# Side-chain changes in a minibinder against an HPr family protein

The binder covers a largely hydrophobic surface on a phosphotransferase system HPr family protein from Desulfobacteraceae. On one side, a loop bearing leucine and histidine leads into the start of a helix. On the other, a second helix displays a cluster of isoleucines. All structures and binding outcomes described here are computational estimates, and none has been measured.

Target sequence: MTINLDFQYSVFRQTTVVNALGMHARPAAVIAGMAQDAGGNIWLSDGKSIVDAASIIEMISLCAVTGTKVSIFAEKEEDSALADKIKNFFDVGFGENENK

Starting binder sequence: MSEVQQYAAAMLGVVEKIEKDPNLTEDGKKLVKAMKSRFGFVAKNGATKAQDQAILDNVELYEELYYKYLGGSSAELARLFKSFKELLKRKIAQ

Folding the sequences together gives this model.
């Protein structure tokens, strides 16, 4: 799996899509809102594409079904806590646990 | 095929017609790609009862984006959004 990294980043996290519905419009909108508060750029990649996490339209175009490995890139070190929040949101299945 | 699957399949069919519009903006193309992927997934796999609220939230947001990025150009899609939301709200209320 090869990603074309034509940008510089200071923070890198990895996660996996774990909810049954995958990354659809609701989680994409939440992540876009978080990324808009960042000091620098936030990018996500599914290994095939790289999207601007602050752009809802790019986020919903990311093909991330259950089981997809997702990389999170933050341009600035000051955004490391935000990258962790995004990773945690993925890790808890976007709050869509089947046990709810 | 469940009612949720039937509505998702109908949505997919209309989105596939919109996909062929040569005048789509780049953002319109991204939205069409996303809707095709999501309604295709739901049409194929259906949804559990635990997922109904998440699907309703998703449909409501796609409807909002449809008006923003595609200008509400398809009366057929607008009617399907309304009917699909009504179905999902009814299922949640049970």
């Amino acid at each position: 799996m090869t990603i074309n990294l034509d940008f510089q980043y200071s923070v890198f996290r990895q996660t996996t899509v774990v909810n049954a519905l995958g990354m659809h419009a609701r989680p994409a909108a939440v992540i876009a809102g978080m990324a808009q508060d960042a000091g620098g750029n936030i990018w996500l990649s599914d290994g095939k594409s790289i999207v601007d996490a602050a752009s809802i339209i790019e986020m919903i175009s990311l093909c991330a079904v259950t089981g997809t490995k997702v990389s999170i890139f933050a341009e600035k070190e000051e955004d490391s806590a935000l990258a962790d929040k995004i990773k945690n949101f993925f890790d808890v299945g976007f709050g869509e646990n089947e046990n709810k | 095929m469940s009612e949720v699957q039937q509505y998702a399949a109908a949505m997919l069919g209309v989105v596939e017609k919109i996909e062929k519009d040569p005048n789509l903006t780049e953002d319109g193309k991204k939205l069409v790609k996303a809707m095709k992927s999501r309604f295709g997934f739901v049409a194929k796999n259906g949804a559990t009862k635990a997922q109904d609220q998440a699907i309703l939230d998703n449909v409501e947001l796609y409807e909002e984006l449809y008006y923003k990025y595609l200008g509400g150009s398809s009366a057929e899609l607008a009617r399907l959004f309304k009917s699909f939301k009504e179905l999902l709200k009814r299922k949640i209320a049970q």

The 94-residue minibinder meets this surface with its second and third helices. Each trial alters the working design, the best variant so far, and is compared with it.

## Trial 1: Asn58Asp

Binder Asn58, in helix 3, hydrogen-bonds to the backbone of target Ala25. Changing it to aspartate gives a large predicted gain, and Asp58 enters the working design.

The aspartate keeps that bond, adds bonds to target His24 and the Arg26 backbone, and rests against His24 and Ala25. The first turn of a helix exposes backbone NH groups and carries a partial positive charge, so a carboxylate probably caps it better than a neutral amide does.

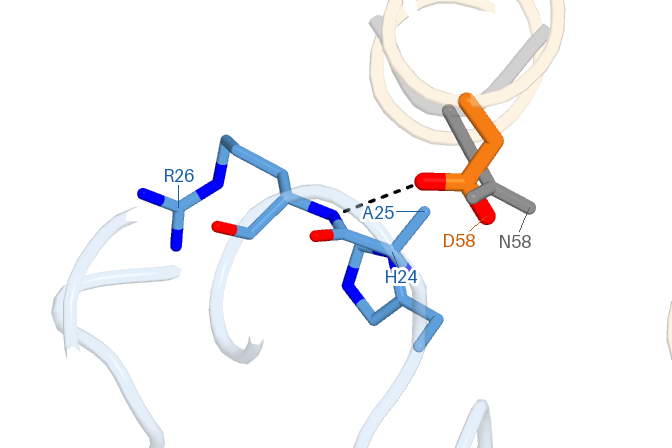
Asn58Asp, with the old side chain in gray, the new one in orange, and target His24, Ala25 and Arg26 in blue. Throughout, dashed lines are the polar contacts of just the one model drawn; only those that persist from model to model count as bonds in the text.

## Trial 2: Phe41Leu/Leu61Ala

Binder Phe41, in helix 2, lies against target Leu21, while Leu61, in helix 3, meets target Ala25. With both shortened, the variant is predicted to bind far worse and is set aside.

Leu41 makes no lasting contact, and Ala61 only grazes target Ala25. Lost hydrophobic packing is the likely cause, though the share of each change is unknown.

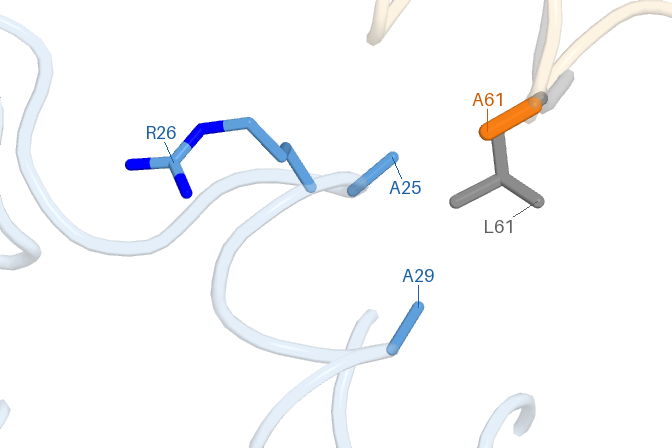
Leu61Ala beside target Ala25, Arg26 and Ala29.

## Trial 3: Leu31Tyr/Ala34Phe

In binder helix 2, Leu31 brushes target Ile57 and Ile60, and Ala34 sits against target Ile60. The aromatic pair is computed to be highly unfavorable and is dropped.

No reliable bound arrangement emerges, so new contacts cannot be assigned. An alanine that already touches the target leaves little spare room, and the rings may hold the helices apart.

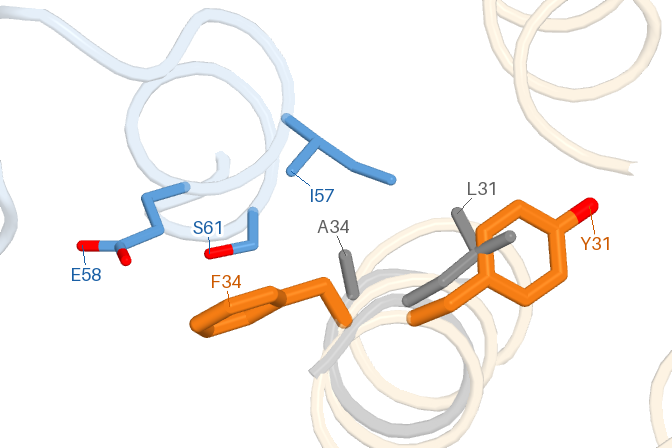
Ala34Phe and Leu31Tyr near target Ile57, Glu58 and Ser61, with the old binder superimposed on the new pose.

## Trial 4: Gln51Phe/Asp57Ala/Tyr69Phe

Along binder helix 3, Gln51 contacts target Leu21, Asp57 just reaches target Arg26, and Tyr69 leans on target Ile57. The triple variant is a poorer predicted binder and is not kept.

The replacements preserve these contacts, and binder Arg38 adds packing against target His24. The contacts therefore do not explain the loss.

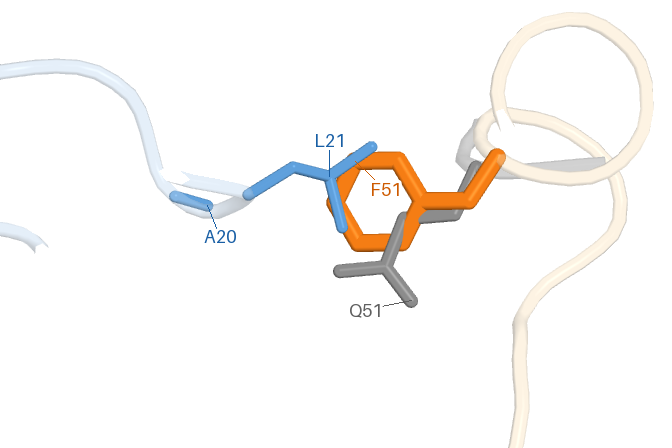
Gln51Phe with target Ala20 and Leu21.

## Trial 5: Leu61Val/Tyr62Ile/Tyr69Leu

Binder Leu61 and Tyr62 both touch target Ala25, and Tyr69 touches target Ile57. With smaller aliphatic residues in their place, predicted binding is much weaker, and the working design stands.

Each new residue keeps its partner, and binder Arg38 meets target His24, but binder Asp27 and Leu65 lose their packing on target Ile57 and Ile56, respectively. Less bulk may loosen the fit, and the β-branched valine and isoleucine may sit awkwardly in this helix.

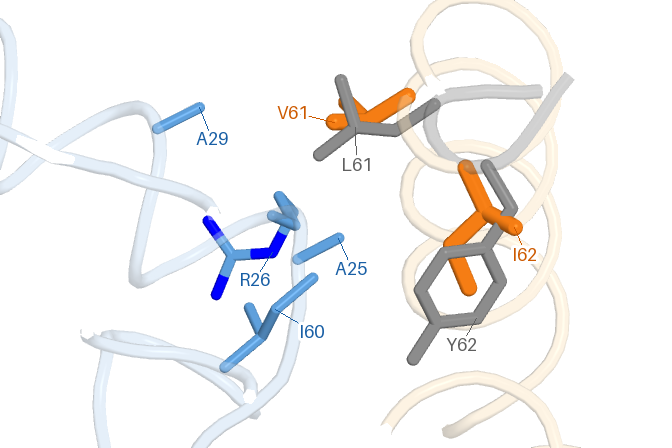
Leu61Val and Tyr62Ile with target Ala25, Arg26, Ala29 and Ile60.

## Trial 6: Val14Ala/Ser37His

Binder Val14, in helix 1, has no persistent contact with the target, while Ser37, in helix 2, rests on target Cys63. The result is a predicted gain, and both changes are carried forward.

His37 still meets target Cys63, and Ala14 remains out of contact. The imidazole may cover this loop more fully than serine does, but neither change is tested alone.

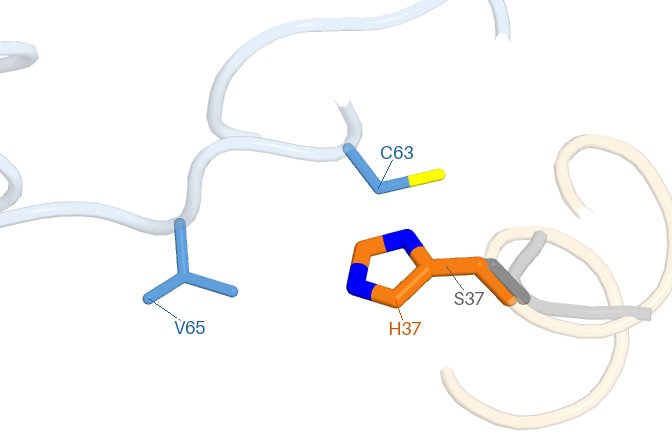
Ser37His beside target Cys63 and Val65.

## Trial 7: Ala34Trp/Asp58His

Binder Ala34 faces target Ile60, and Asp58 bonds to target His24 and the backbone of Ala25 and Arg26. Replacing both brings a large predicted loss, and neither change is retained.

The binder can no longer be placed with confidence. Tryptophan plausibly crowds a tight spot, while histidine removes the negative charge at the start of the target helix. Either could be enough.

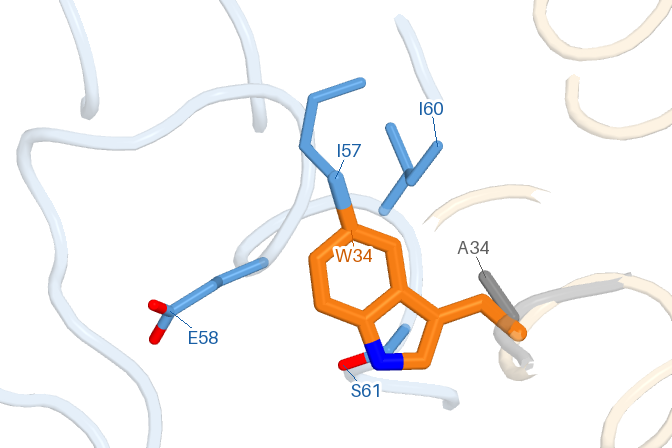
Ala34Trp near target Ile57, Glu58, Ile60 and Ser61, with the old binder overlaid on the new pose.

## Trial 8: Asp27Asn/Leu31Ala/Ala50Gly

In binder helix 2, Asp27 contacts target Ile57, and Leu31 skims target Ile57 and Ile60. Ala50, in helix 3, meets the target's terminal Lys100. This combination is computed to be unfavorable and is set aside.

Asn27 and Ala31 only brush target Ile57, and Gly50 loses contact. Binder Lys30 gains a salt bridge to target Glu58, and Leu61 reaches target Ile56 and Ile60. However, binder Asp58 loses its bond to target Arg26, and Tyr62 leaves target Ala25. Thinner packing around target Ile57 may contribute to the loss.

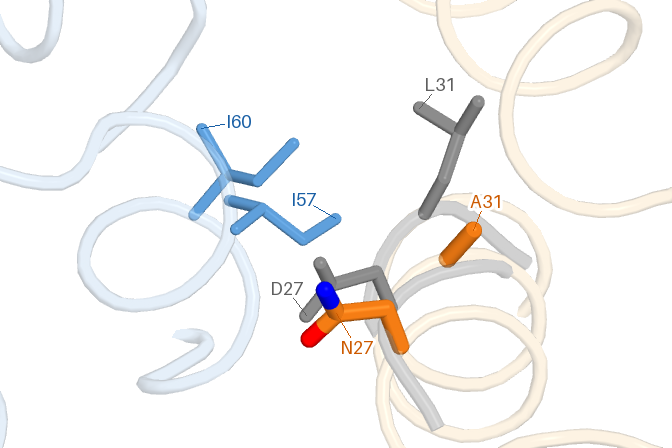
Asp27Asn and Leu31Ala with target Ile57 and Ile60.

## Trial 9: Lys30Leu/Gln51Met

Binder Lys30, in helix 2, lies across target Ile57 and Ser61, and Gln51 touches target Leu21. Predicted binding is essentially unchanged, so the working design stays as it is.

Leu30 keeps both partners and adds target Glu58, while Met51 still meets target Leu21. Elsewhere, packing is gained on target Ile56 and Ile60, but binder Asp58 parts from target His24, and Ala50 from target Lys100. These shifts may offset one another.

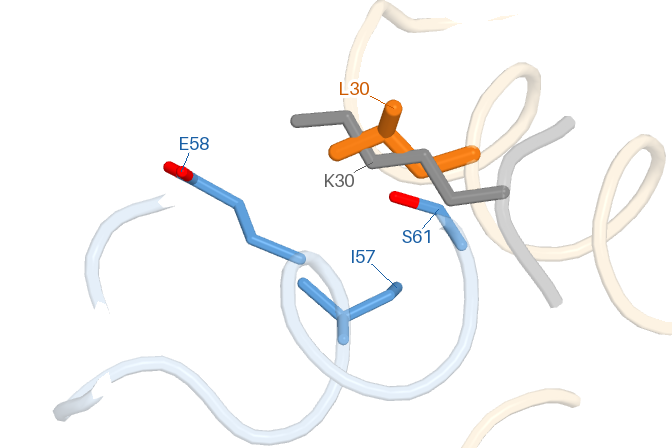
Lys30Leu beside target Ile57, Glu58 and Ser61.

## Trial 10: Lys33Asn/Ala50Gln/Gln51Ile

Binder Lys33, in helix 2, hydrogen-bonds to the backbone of target Ser61 and lies along Ser61 and Cys63. Binder Ala50 and Gln51 contact target Lys100 and Leu21, respectively. The variant is a much poorer predicted binder and is discarded.

Asn33 has no stable contact, Gln50 grazes target Glu98, and Ile51 stays on target Leu21. Asparagine is probably too short to do the lysine's job, although the other changes may contribute.

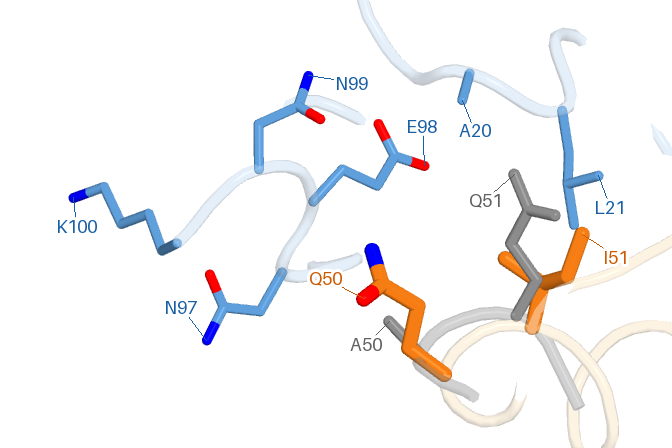
Ala50Gln and Gln51Ile with target Ala20, Leu21 and Asn97 through Lys100.

## Trial 11: Asp58Leu

Binder Asp58, bonded to target His24 and the backbone of Ala25 and Arg26, becomes a nonpolar residue of similar shape. This single change causes a large predicted loss, and aspartate stays.

Leu58 rests against target His24, as binder Arg38 now does, but its side chain cannot form hydrogen bonds. Binder Ala50 also leaves target Lys100. Hydrophobic contact apparently cannot replace a polar cap on the target helix.

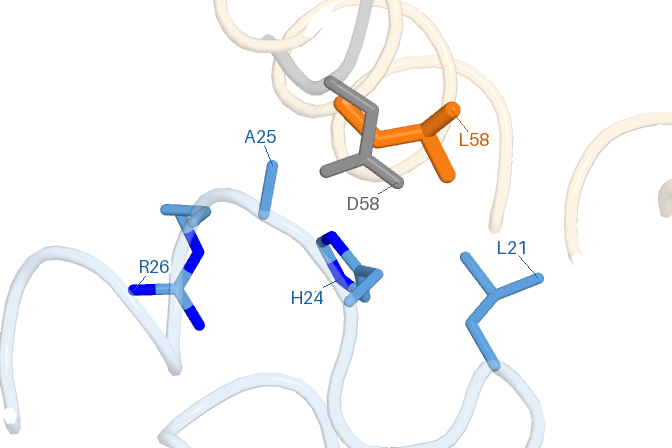
Asp58Leu with target Leu21, His24, Ala25 and Arg26.

## Trial 12: Ala34Val/His37Leu/Asp57Gly

Binder Ala34, His37 and Asp57 contact target Ile60, Cys63 and Arg26, respectively. With all three replaced, the design is predicted to bind much worse and is not adopted.

Val34 touches target Ile60 and Ser61, Leu37 scarcely reaches target Cys63, and Gly57 loses contact. Binder Lys30 comes off target Ser61, while Lys33 loses its backbone bond there and its packing on target Cys63. Valine may wedge helix 2 outward, and glycine may destabilize helix 3.

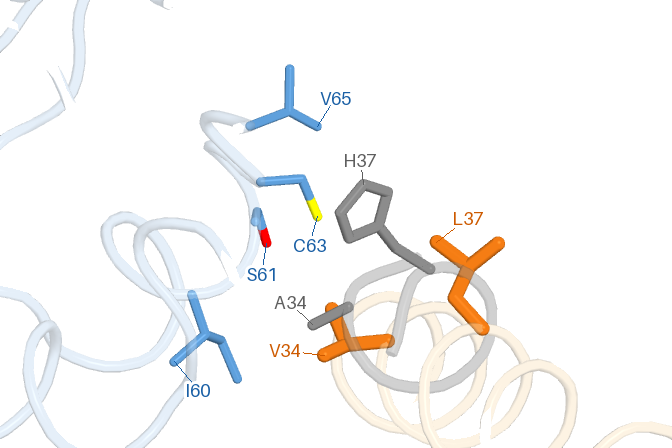
Ala34Val and His37Leu beside target Ile60, Ser61, Cys63 and Val65.

## Trial 13: Arg38Leu/Asp58Arg/Leu65Lys

Binder Arg38, in helix 2, hydrogen-bonds to the backbone of target Leu21. In helix 3, Asp58 engages target His24 through Arg26, and Leu65 lightly touches target Ile56 and Ile60. The changes are computed to be strongly unfavorable, and none is kept.

The modelled complex is too uncertain to show contacts. Plausibly, Leu38 forfeits a hydrogen bond, Arg58 brings positive charge to an already positive site, and Lys65 puts a charge beside hydrophobic residues.

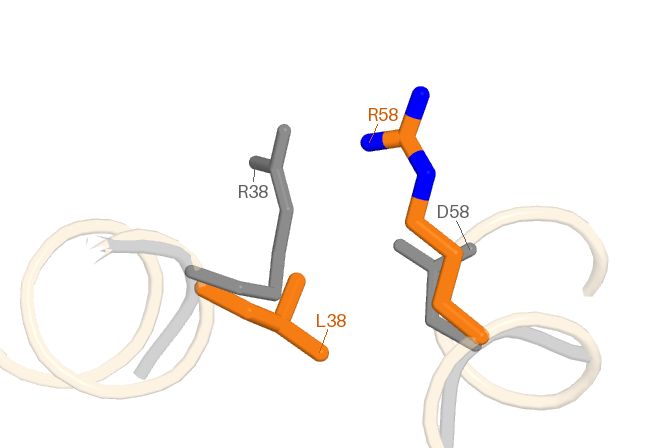
Asp58Arg and Arg38Leu, with the old binder superimposed on the new pose and no target residue near enough to draw.

## Trial 14: Asp58Asn

Binder Asp58, with its bonds to target His24, Ala25 and Arg26, returns to the starting asparagine. Predicted binding is far weaker, so the working design retains aspartate.

Asn58 still bonds to target His24 and the Ala25 backbone, but not to the Arg26 backbone, and binder Ala50 slips off target Lys100. With shape and most contacts preserved, the comparison points to the negative charge, in agreement with trial 1.

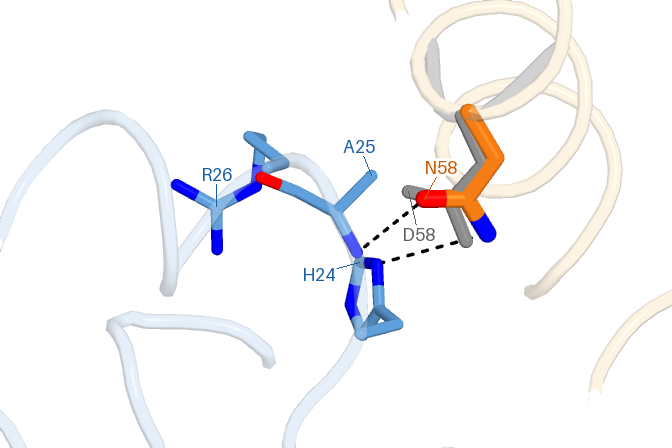
Asp58Asn beside target His24, Ala25 and Arg26.

## Trial 15: Ala34Leu/Arg38Ala/Tyr62Phe

Binder Ala34 sits on target Ile60, Arg38 bonds to the backbone of target Leu21, and Tyr62 touches target Ala25. A large predicted loss follows, and the variant is dropped.

Leu34 contacts target Ile60 and Ser61, Ala38 no longer reaches the target, and Phe62 keeps its partner. Binder Leu61 gains packing, but Asp27, Lys30 and Lys33 each lose an interaction with target Ile57 or Ser61. As in trial 12, bulk at position 34 may displace helix 2, here compounded by the missing arginine bond.

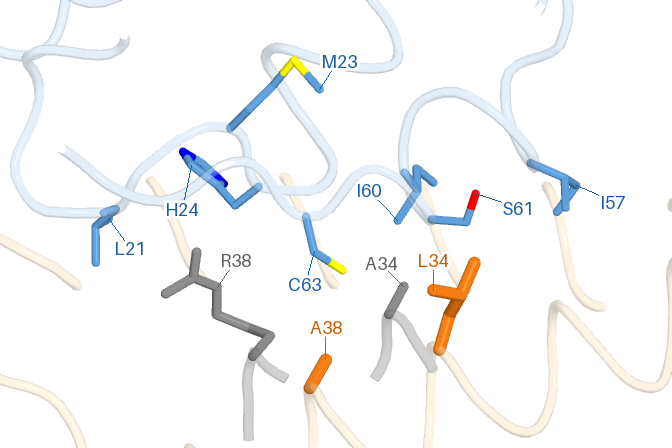
Ala34Leu and Arg38Ala with target Leu21, Met23, His24, Ile57, Ile60, Ser61 and Cys63.

## Trial 16: Ala50Gln

Binder Ala50, which touches target Lys100, is the only residue changed. The variant is predicted to bind about equally well and does not replace the working design.

Gln50 merely skims target Asn97 and Asn99, suggesting that contact with the target's tail matters little. The loss in trial 10 therefore more likely involves Lys33Asn, Gln51Ile or both.

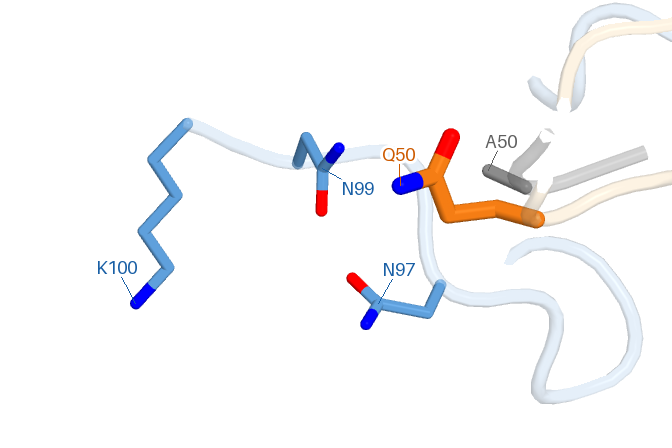
Ala50Gln near target Asn97, Asn99 and Lys100.

## Trial 17: Ala14Val/Asp27Asn/Ala50Gly

Binder Ala14 makes no lasting target contact, Asp27 lies against target Ile57, and Ala50 meets target Lys100. This variant is a better predicted binder and becomes the working design.

Asn27 stays on target Ile57, while Val14 and Gly50 are out of contact. Binder Leu61 gains target Ile56 and Ile60, and Tyr62 also reaches that Ile60, although binder Asp58 keeps only its bond to the target Ala25 backbone. Fuller packing on the isoleucines may outweigh the lost bonds. Trial 8 also contains Asp27Asn/Ala50Gly, so the different outcome implicates keeping Leu31, restoring Val14 or both.

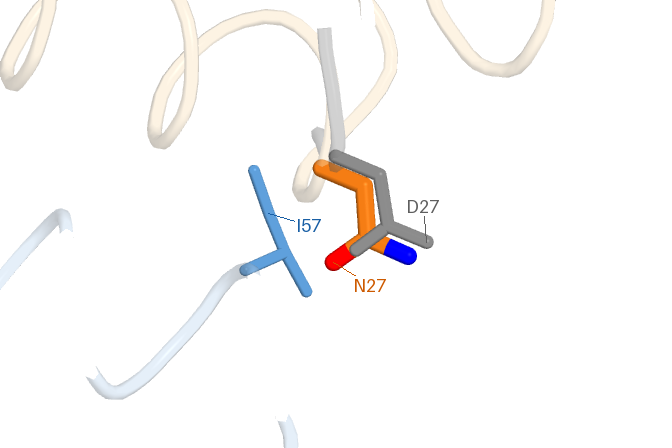
Asp27Asn beside target Ile57.

## Trial 18: Asp58Thr/Leu65Tyr

Binder Asp58 bonds to the backbone of target Ala25, and Leu65 brushes target Ile56, Ile57 and Ile60. The pair of changes yields a predicted loss and is not kept.

Tyr65 settles against those isoleucines, but binder Leu61 loses target Ile56. Thr58 bonds to target His24 instead of the backbone. Giving up the charged cap probably costs more than any benefit from the ring.

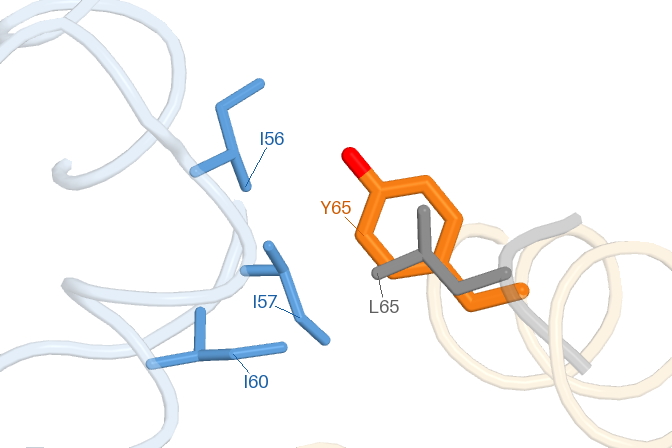
Leu65Tyr with target Ile56, Ile57 and Ile60.

## The final design and what the target asks of a binder

The best design overall comes from trial 17. It differs from the start by Asp27Asn/Ser37His/Ala50Gly/Asn58Asp, is predicted to bind far better, and has a confidently modelled interface.

Final binder sequence: MSEVQQYAAAMLGVVEKIEKDPNLTENGKKLVKAMKHRFGFVAKNGATKGQDQAILDDVELYEELYYKYLGGSSAELARLFKSFKELLKRKIAQ

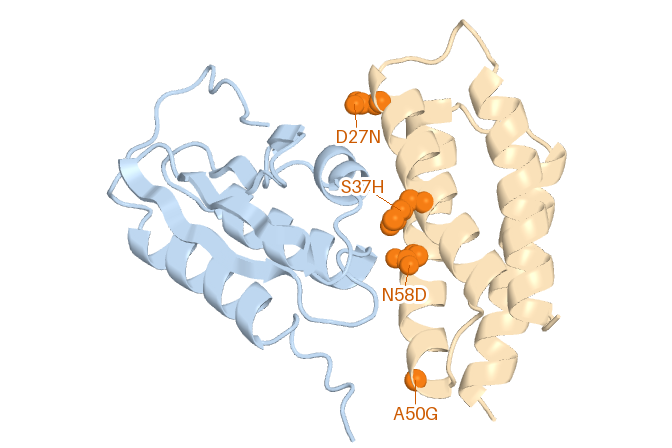
The final complex, with the target in pale blue, the binder in pale orange, and side chains that differ from the start as orange spheres.

The predictions most clearly favor aspartate at binder position 58, where it can cap the target helix beginning at Ala25. Asparagine and leucine, each tested alone, bring large predicted losses.

The remaining preferences are mostly inferred from combined changes. Against target Ile60, the predictions favor a small alanine at binder position 34, since every variant with a larger residue there fares much worse. Around it, they favor substantial hydrophobic side chains, with binder Leu31, Leu61, Tyr62 and Tyr69 covering target Ala25, Ile56, Ile57 and Ile60. The long binder residues Lys33 and Arg38 supply hydrogen bonds to the target backbone at Ser61 and Leu21, and binder His37 covers target Cys63. Binder positions 30, 50 and 51 appear more tolerant.

The changes to avoid, by these predictions, are removing the negative charge at binder position 58, enlarging Ala34, shortening Lys33 or Arg38, and trimming hydrophobic residues such as Phe41 and Leu61 together.